# Designing a minibinder for a Mucilaginibacter YhcH/YjgK/YiaL family protein

The binder covers a target surface made mostly of loops, where hydrophobic side chains lie beside exposed backbone. The 88-residue minibinder meets it with its third strand, the following loop and its second helix.

Target sequence: MALHSNAAAQAKKQASQVNKIFKNKKLVNGTPLIPDSSINKATFLKQYTGNKALWDRAFDYLAKTDFDNTAPGRYAIAGDSVYAIVIQGPTKTPEQAKWESHLKYIDFQCVLKDAETMQTAPMSTATISNPYDAKTDNINYNATTDASYTVKPGQILLFFPGQVHRAGLKTDGYDTDKRVVVKIMVSN

Starting binder: MKETIELTEKEKKFVKKVKKIVKKIVGDENAYEIRKLKDGKLYLYNYSKNEEKGDKGVQVAKVEDDMPPSEVIRLLKIIEERIKAYAK

Backbone model:
Amino acid sequence: MALHSNAAAQAKKQASQVNKIFKNKKLVNGTPLIPDSSINKATFLKQYTGNKALWDRAFDYLAKTDFDNTAPGRYAIAGDSVYAIVIQGPTKTPEQAKWESHLKYIDFQCVLKDAETMQTAPMSTATISNPYDAKTDNINYNATTDASYTVKPGQILLFFPGQVHRAGLKTDGYDTDKRVVVKIMVSN
Amino acid sequence: MKETIELTEKEKKFVKKVKKIVKKIVGDENAYEIRKLKDGKLYLYNYSKNEEKGDKGVQVAKVEDDMPPSEVIRLLKIIEERIKAYAK
């Protein structure tokens, strides 16, 4: 028996479980929600099972909201436990895009129109440029990209607490986009 | 130049909770201190264990007295990792 064989089987099971949860999930316009392969599947599954009601509220919100007629802003979904931020406008240069992480909320990233680039960086090489502020749930960093993702409507990225990321970067061929970030309170 | 303002009873309870968590996570309850500054807000400071009188500490977070233990723990783990890698 090989340890690599057992790890591969667990990874396949987790991928299947994530895909099952996202099956039939879609935006109001019918666009399917497709979980990106980069998602930390073990963490997602733990969070989903520990807080399923909040995740159901997030999925419900995405399936029922007419985003074409939704202005940029902040929208409550389930009190302080789940809320959305709708963002629309020009994408950012690397100099404009700040590296960040959160402690209280998970970022559920969903592009609604056009495209943007999102990036991650290793926590181990990042340095803090702005300490945690509990009011904004934010830490800022100086960091170097370890992965970039071109994100289009229906492609879902999830960023969990402690994960260094930035979003809203320009993708070739697109000067603007619209996206929603659903903030879901982390389960213990 | 330390400035401290009197803590409410709720804030005192939060400070005690944080000290317990710091002792558990860090091993030295004096490695961190919560200060209420002139703006009425709570800030978390880190000290080396050898800095005493006149020590200014490093402001590492702005905190709220309703933070549950799990959020304080997550914050301390990130600070401990970052401070060691950043500070030298």

All structures here, and all verdicts on whether binding rises, falls or holds, are computed rather than measured. Each round alters the baseline, the best design so far. Residues numbered above 100 belong to the target, and the rest to the binder.

## Strand 3 and the end of helix 2

Would the A61K/Y86I variant bind better or worse than the starting design?

Prediction: Far worse, with no reliable bound arrangement. Strand residue A61 only grazes target P131 and Y132, while helix residue Y86 rests on T127. Lysine may crowd the strand, or isoleucine may miss the ring's contact; the pair cannot be separated.

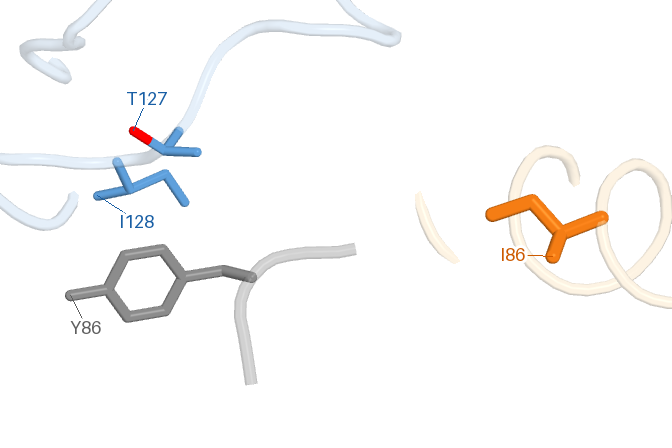
Y86I near T127 and I128, overlaid on the earlier pose, with the old side chain gray, the new orange and target residues blue. These views use one predicted model apiece and draw its polar contacts as dashes; the text counts only contacts that most of the models share.

Could you tell me whether Y47L/R82Q improves affinity?

Prediction: Yes, affinity improves. Loop position 47 has no consistent target contact either way. On the helix, R82 hydrogen-bonds to the M123 backbone and packs against M123 and I128. Q82 instead bonds to the backbone of A126 and I128, lying against T127 and I128. Its shorter amide, both donor and acceptor, plausibly suits this exposed backbone, though L47 could contribute indirectly. Elsewhere, E71 gains a salt bridge with K104, R74 packs against L103, and I78 leaves L103. Both changes enter the baseline.

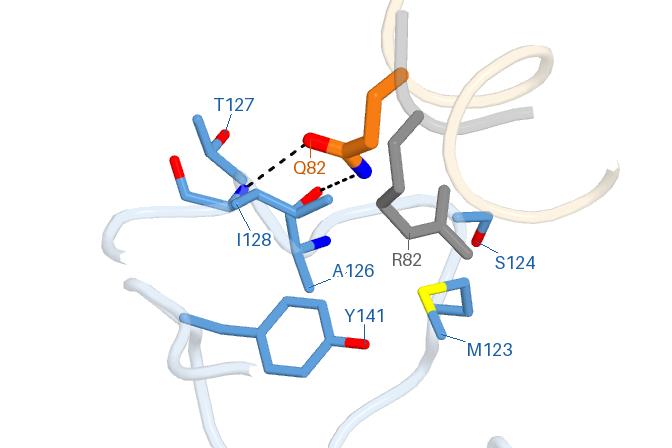
R82Q beside target M123, A126, T127 and I128.

## The binder's loop and the middle of helix 2

True or false: with E64L/L75T, the binder no longer binds as well as the baseline.

Prediction: True, it binds far less well, and no convincing complex emerges. Loop residue E64 touches A134, and helix residue L75 sits against L103 and Y132. Threonine, shorter and more polar, probably covers that hydrophobic pair poorly, although L64 may share the blame.

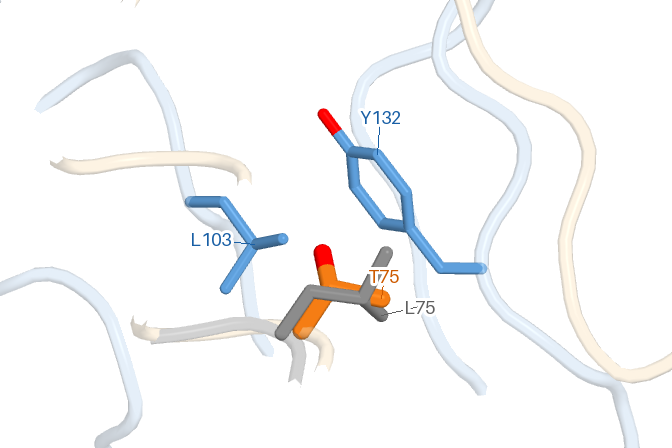
L75T near target L103 and Y132, overlaid on the earlier pose.

Would R74H/I78Y bind better or worse than the baseline?

Prediction: Much worse; the binder's placement becomes uncertain. R74 lies along L103 and hydrogen-bonds to its backbone and to N188. One helical turn later, I78 fits against M123 and I139. Histidine lacks arginine's reach, and tyrosine may be too bulky for isoleucine's place.

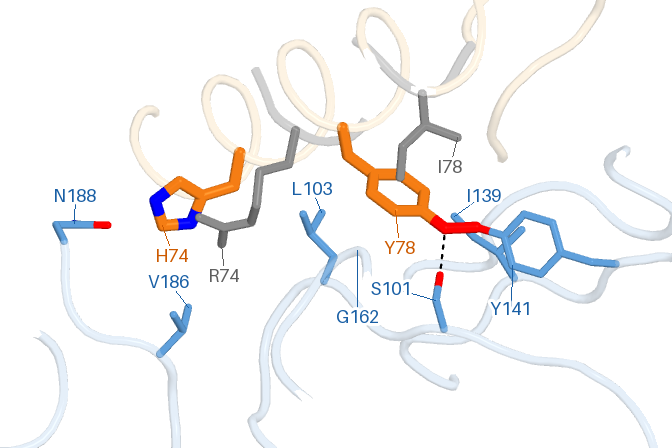
R74H and I78Y among target L103, I139, Y141 and N188.

Does E64R/M67F improve affinity?

Prediction: No, affinity drops sharply, leaving no dependable pose. In the baseline loop, E64 contacts A134, and M67 brushes Y132 and A134. Charge reversal or a rigid ring might disturb this loop, but such light contacts do not explain the size of the loss.

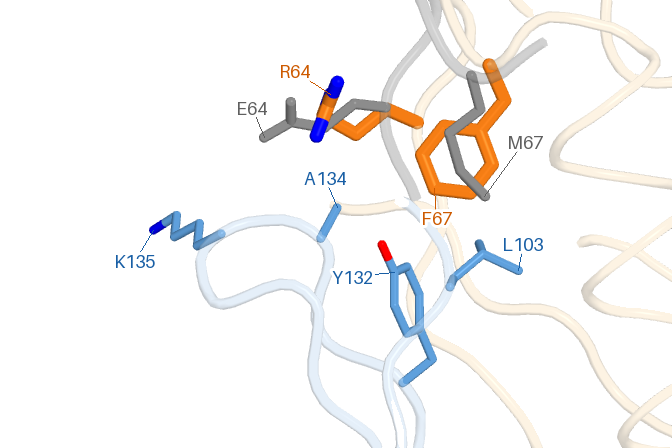
E64R and M67F near target Y132, A134 and K135.

True or false: A61E/L75K leaves the binder weaker than the baseline.

Prediction: True, much weaker, with no trustworthy docking. Both changes introduce charge near Y132, which A61 skims and L75 covers along with L103. Burying lysine there is probably costly, though the glutamate could also hurt.

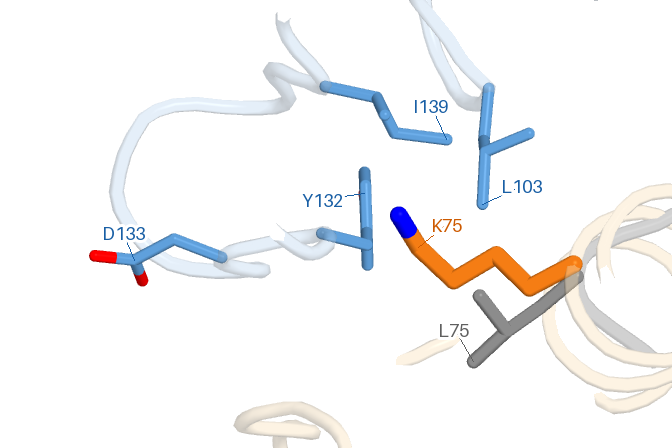
L75K near target L103 and Y132, overlaid on the earlier pose.

Would R74F/Y86T bind better or worse than the baseline?

Prediction: Worse. F74 packs against L103 and P161 but gives up arginine's hydrogen bonds to L103 and N188. Neither Y86 nor T86 holds a lasting contact in this background. The lost bonds, with no polar replacement, may account for the decline.

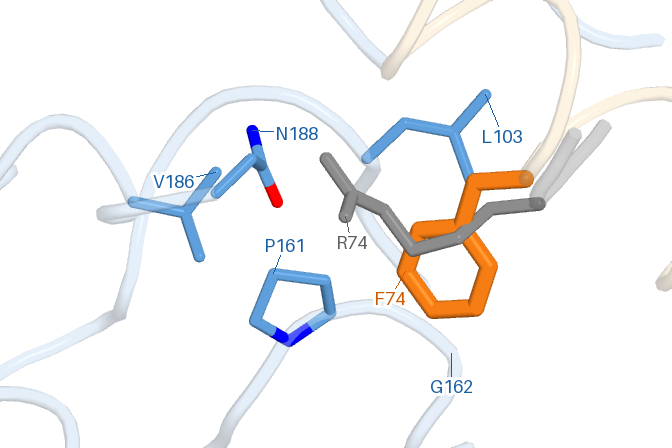
R74F near target L103, P161 and N188.

## The strand pairing and the start of helix 2

Can you say whether K62E/S70I improves affinity?

Prediction: No, it falls steeply, and the binding mode is unresolved. K62 pairs backbone to backbone with Y132 and A134 and forms a salt bridge with D133, which glutamate would be expected to repel. Isoleucine also removes the hydroxyl with which S70 can hydrogen-bond to N188. Either could matter.

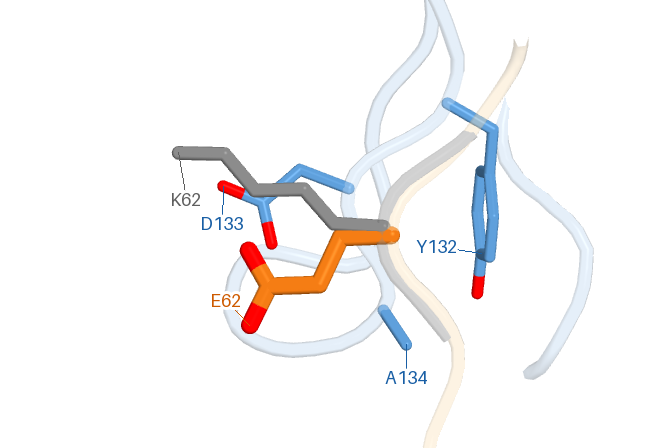
K62E beside target Y132, D133 and A134, overlaid on the earlier pose.

True or false: with S70Y/R74T, the binder falls behind the baseline.

Prediction: False; it binds better now. S70 touches and hydrogen-bonds to N188, whereas Y70 lies across V186 and N188 and bonds to the V186 backbone. T74 keeps the L103 contact without arginine's hydrogen bonds, and M67 settles against Y132. Tyrosine's broad ring may compensate for those bonds, with compact threonine leaving it room. Both changes carry forward.

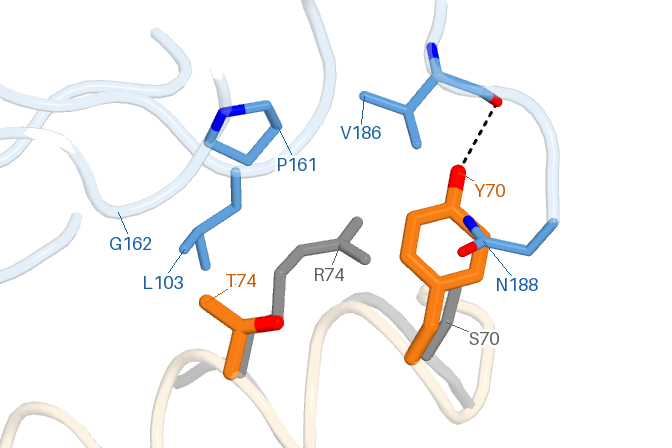
S70Y and R74T near target L103, V186 and N188.

## Around target Y132 and M123

Would M67F/I78Y bind better or worse than this baseline?

Prediction: Far worse, with no credible complex. The rings replace M67 against Y132 and I78 against M123 and I139. Each has already appeared in a losing pair, suggesting tight spaces, but neither is tested alone.

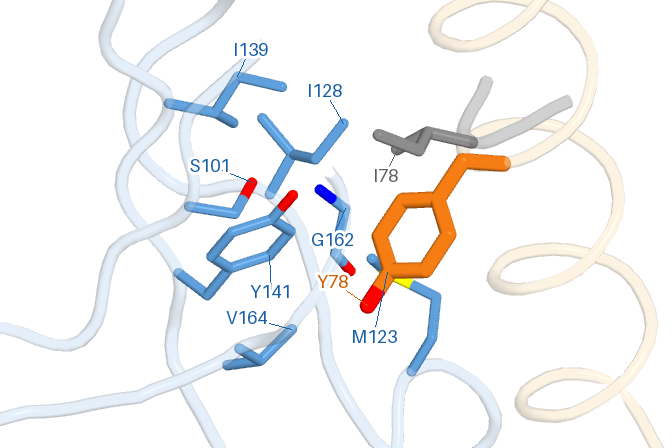
I78Y near target M123, I139 and Y141, overlaid on the earlier pose.

Does E64M/Q82H raise affinity?

Prediction: No, it drops heavily, and the binder finds no clear position. E64 rests on A134, while Q82 bonds to the A126 and I128 backbone. Histidine's ring may not reproduce the amide's geometry, though methionine's part is unknown.

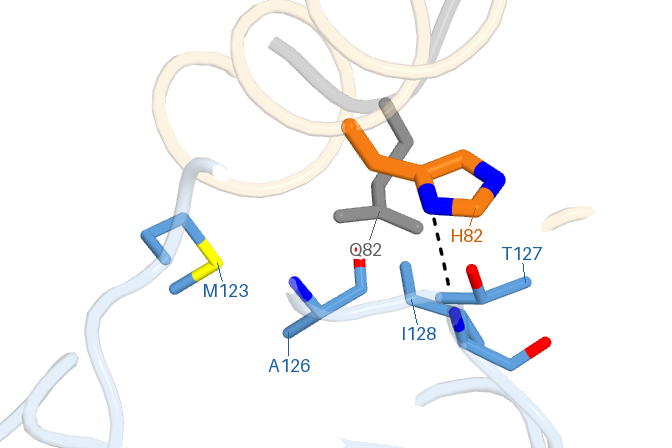
Q82H beside target A126, T127 and I128.

True or false: L75V/E81A binds less well than the baseline.

Prediction: True, by a wide margin, and its pose is doubtful. Valine stays hydrophobic but may not reach both L103 and Y132 as leucine does. Farther along the helix, alanine cannot replace E81's packing against M123 or its hydrogen bond to the S124 backbone.

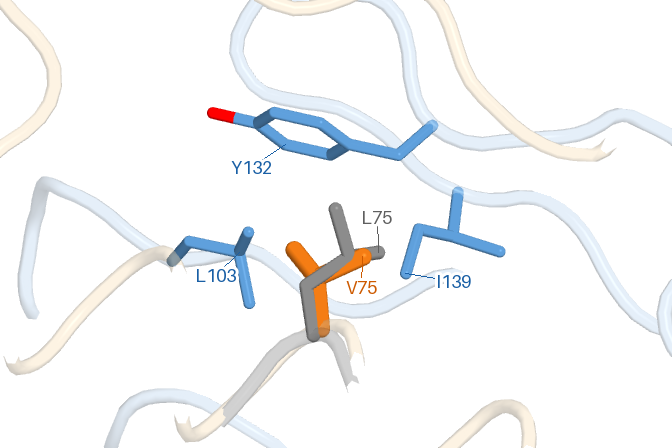
L75V near target L103 and Y132, overlaid on the earlier pose.

## Around target L103, K104 and A134

Would E64V/E71V bind better or worse than the baseline?

Prediction: Better. V64 keeps the A134 contact. Helix residue V71 gives up the K104 salt bridge, still packs against L103 and K104, and adds Y132. M67 now reaches A134, while Y70 leans on K104 and moves its backbone hydrogen bond there from V186. Extra hydrophobic packing seems to outweigh the charge pair, though neither valine can claim sole credit. Both join the baseline.

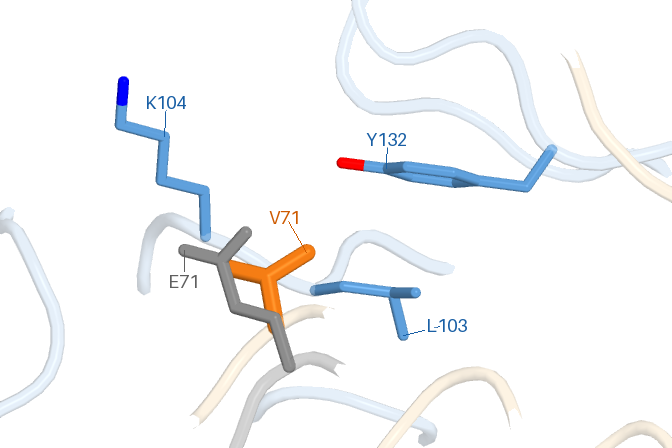
E71V among target L103, K104 and Y132.

Could you tell me whether V71A/T74A improves affinity?

Prediction: No, affinity drops greatly. A71 keeps L103 but loses K104 and Y132. A74 merely grazes L103 and P161, where threonine sat against L103. Methyl groups appear too small to fill this part of the interface.

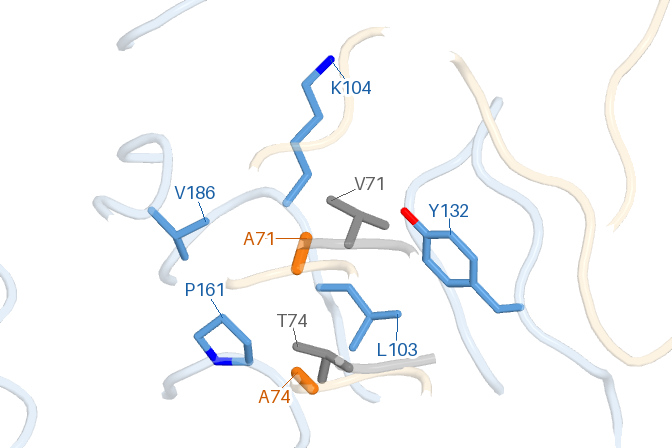
V71A and T74A near target L103, K104, Y132 and P161.

True or false: with M67I/P68L, the binder no longer matches the baseline.

Prediction: True, it binds far less well and lacks a well-defined pose. M67 lies against Y132 and A134, and P68 against K104. Branching at 67 or losing proline's rigidity may reshape the loop leading into the helix.

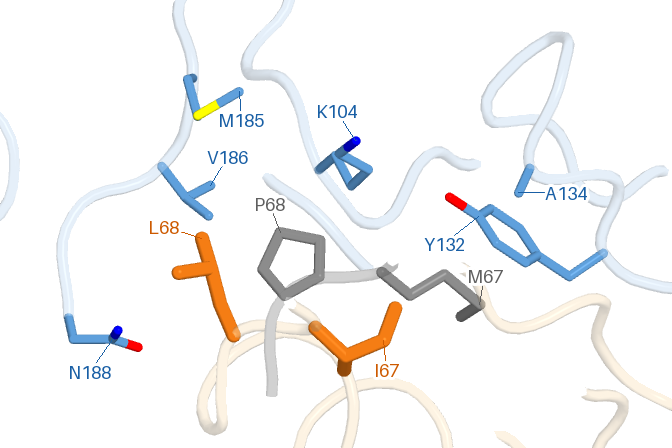
M67I and P68L near target K104, Y132 and A134.

## What this target wants

The best design carries Y47L/E64V/S70Y/E71V/R74T/R82Q. It is predicted to bind far better than the start, with a confidently modelled interface.

Final binder: MKETIELTEKEKKFVKKVKKIVKKIVGDENAYEIRKLKDGKLYLYNLSKNEEKGDKGVQVAKVVDDMPPYVVITLLKIIEEQIKAYAK

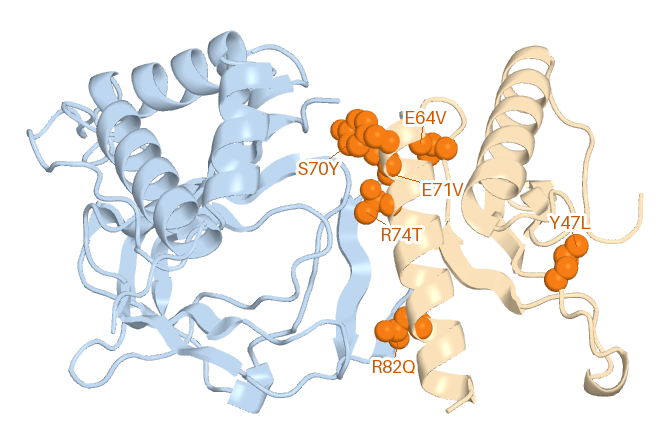
The final complex, with the target pale blue, the binder pale orange and side chains that differ from the start as orange spheres.

The predictions favor a snug, largely hydrophobic center: V71, T74 and L75 against target L103, with V71 and L75 also covering Y132, and I78 against M123. Around it, they favor residues that bond to target backbone: K62 pairing with Y132 and A134 beside acidic D133, Y70 reaching K104, and Q82's amide meeting A126 and I128. Small A61, compact V64, flexible M67 and rigid P68 complete the favored strand and loop.

They disfavor shortening or charging L75, trimming 71 and 74 to alanine, rings at 67, 74, 78 or 82, acid at 62 and longer side chains at 64. Because every change comes paired with another, these single-position preferences remain inferences.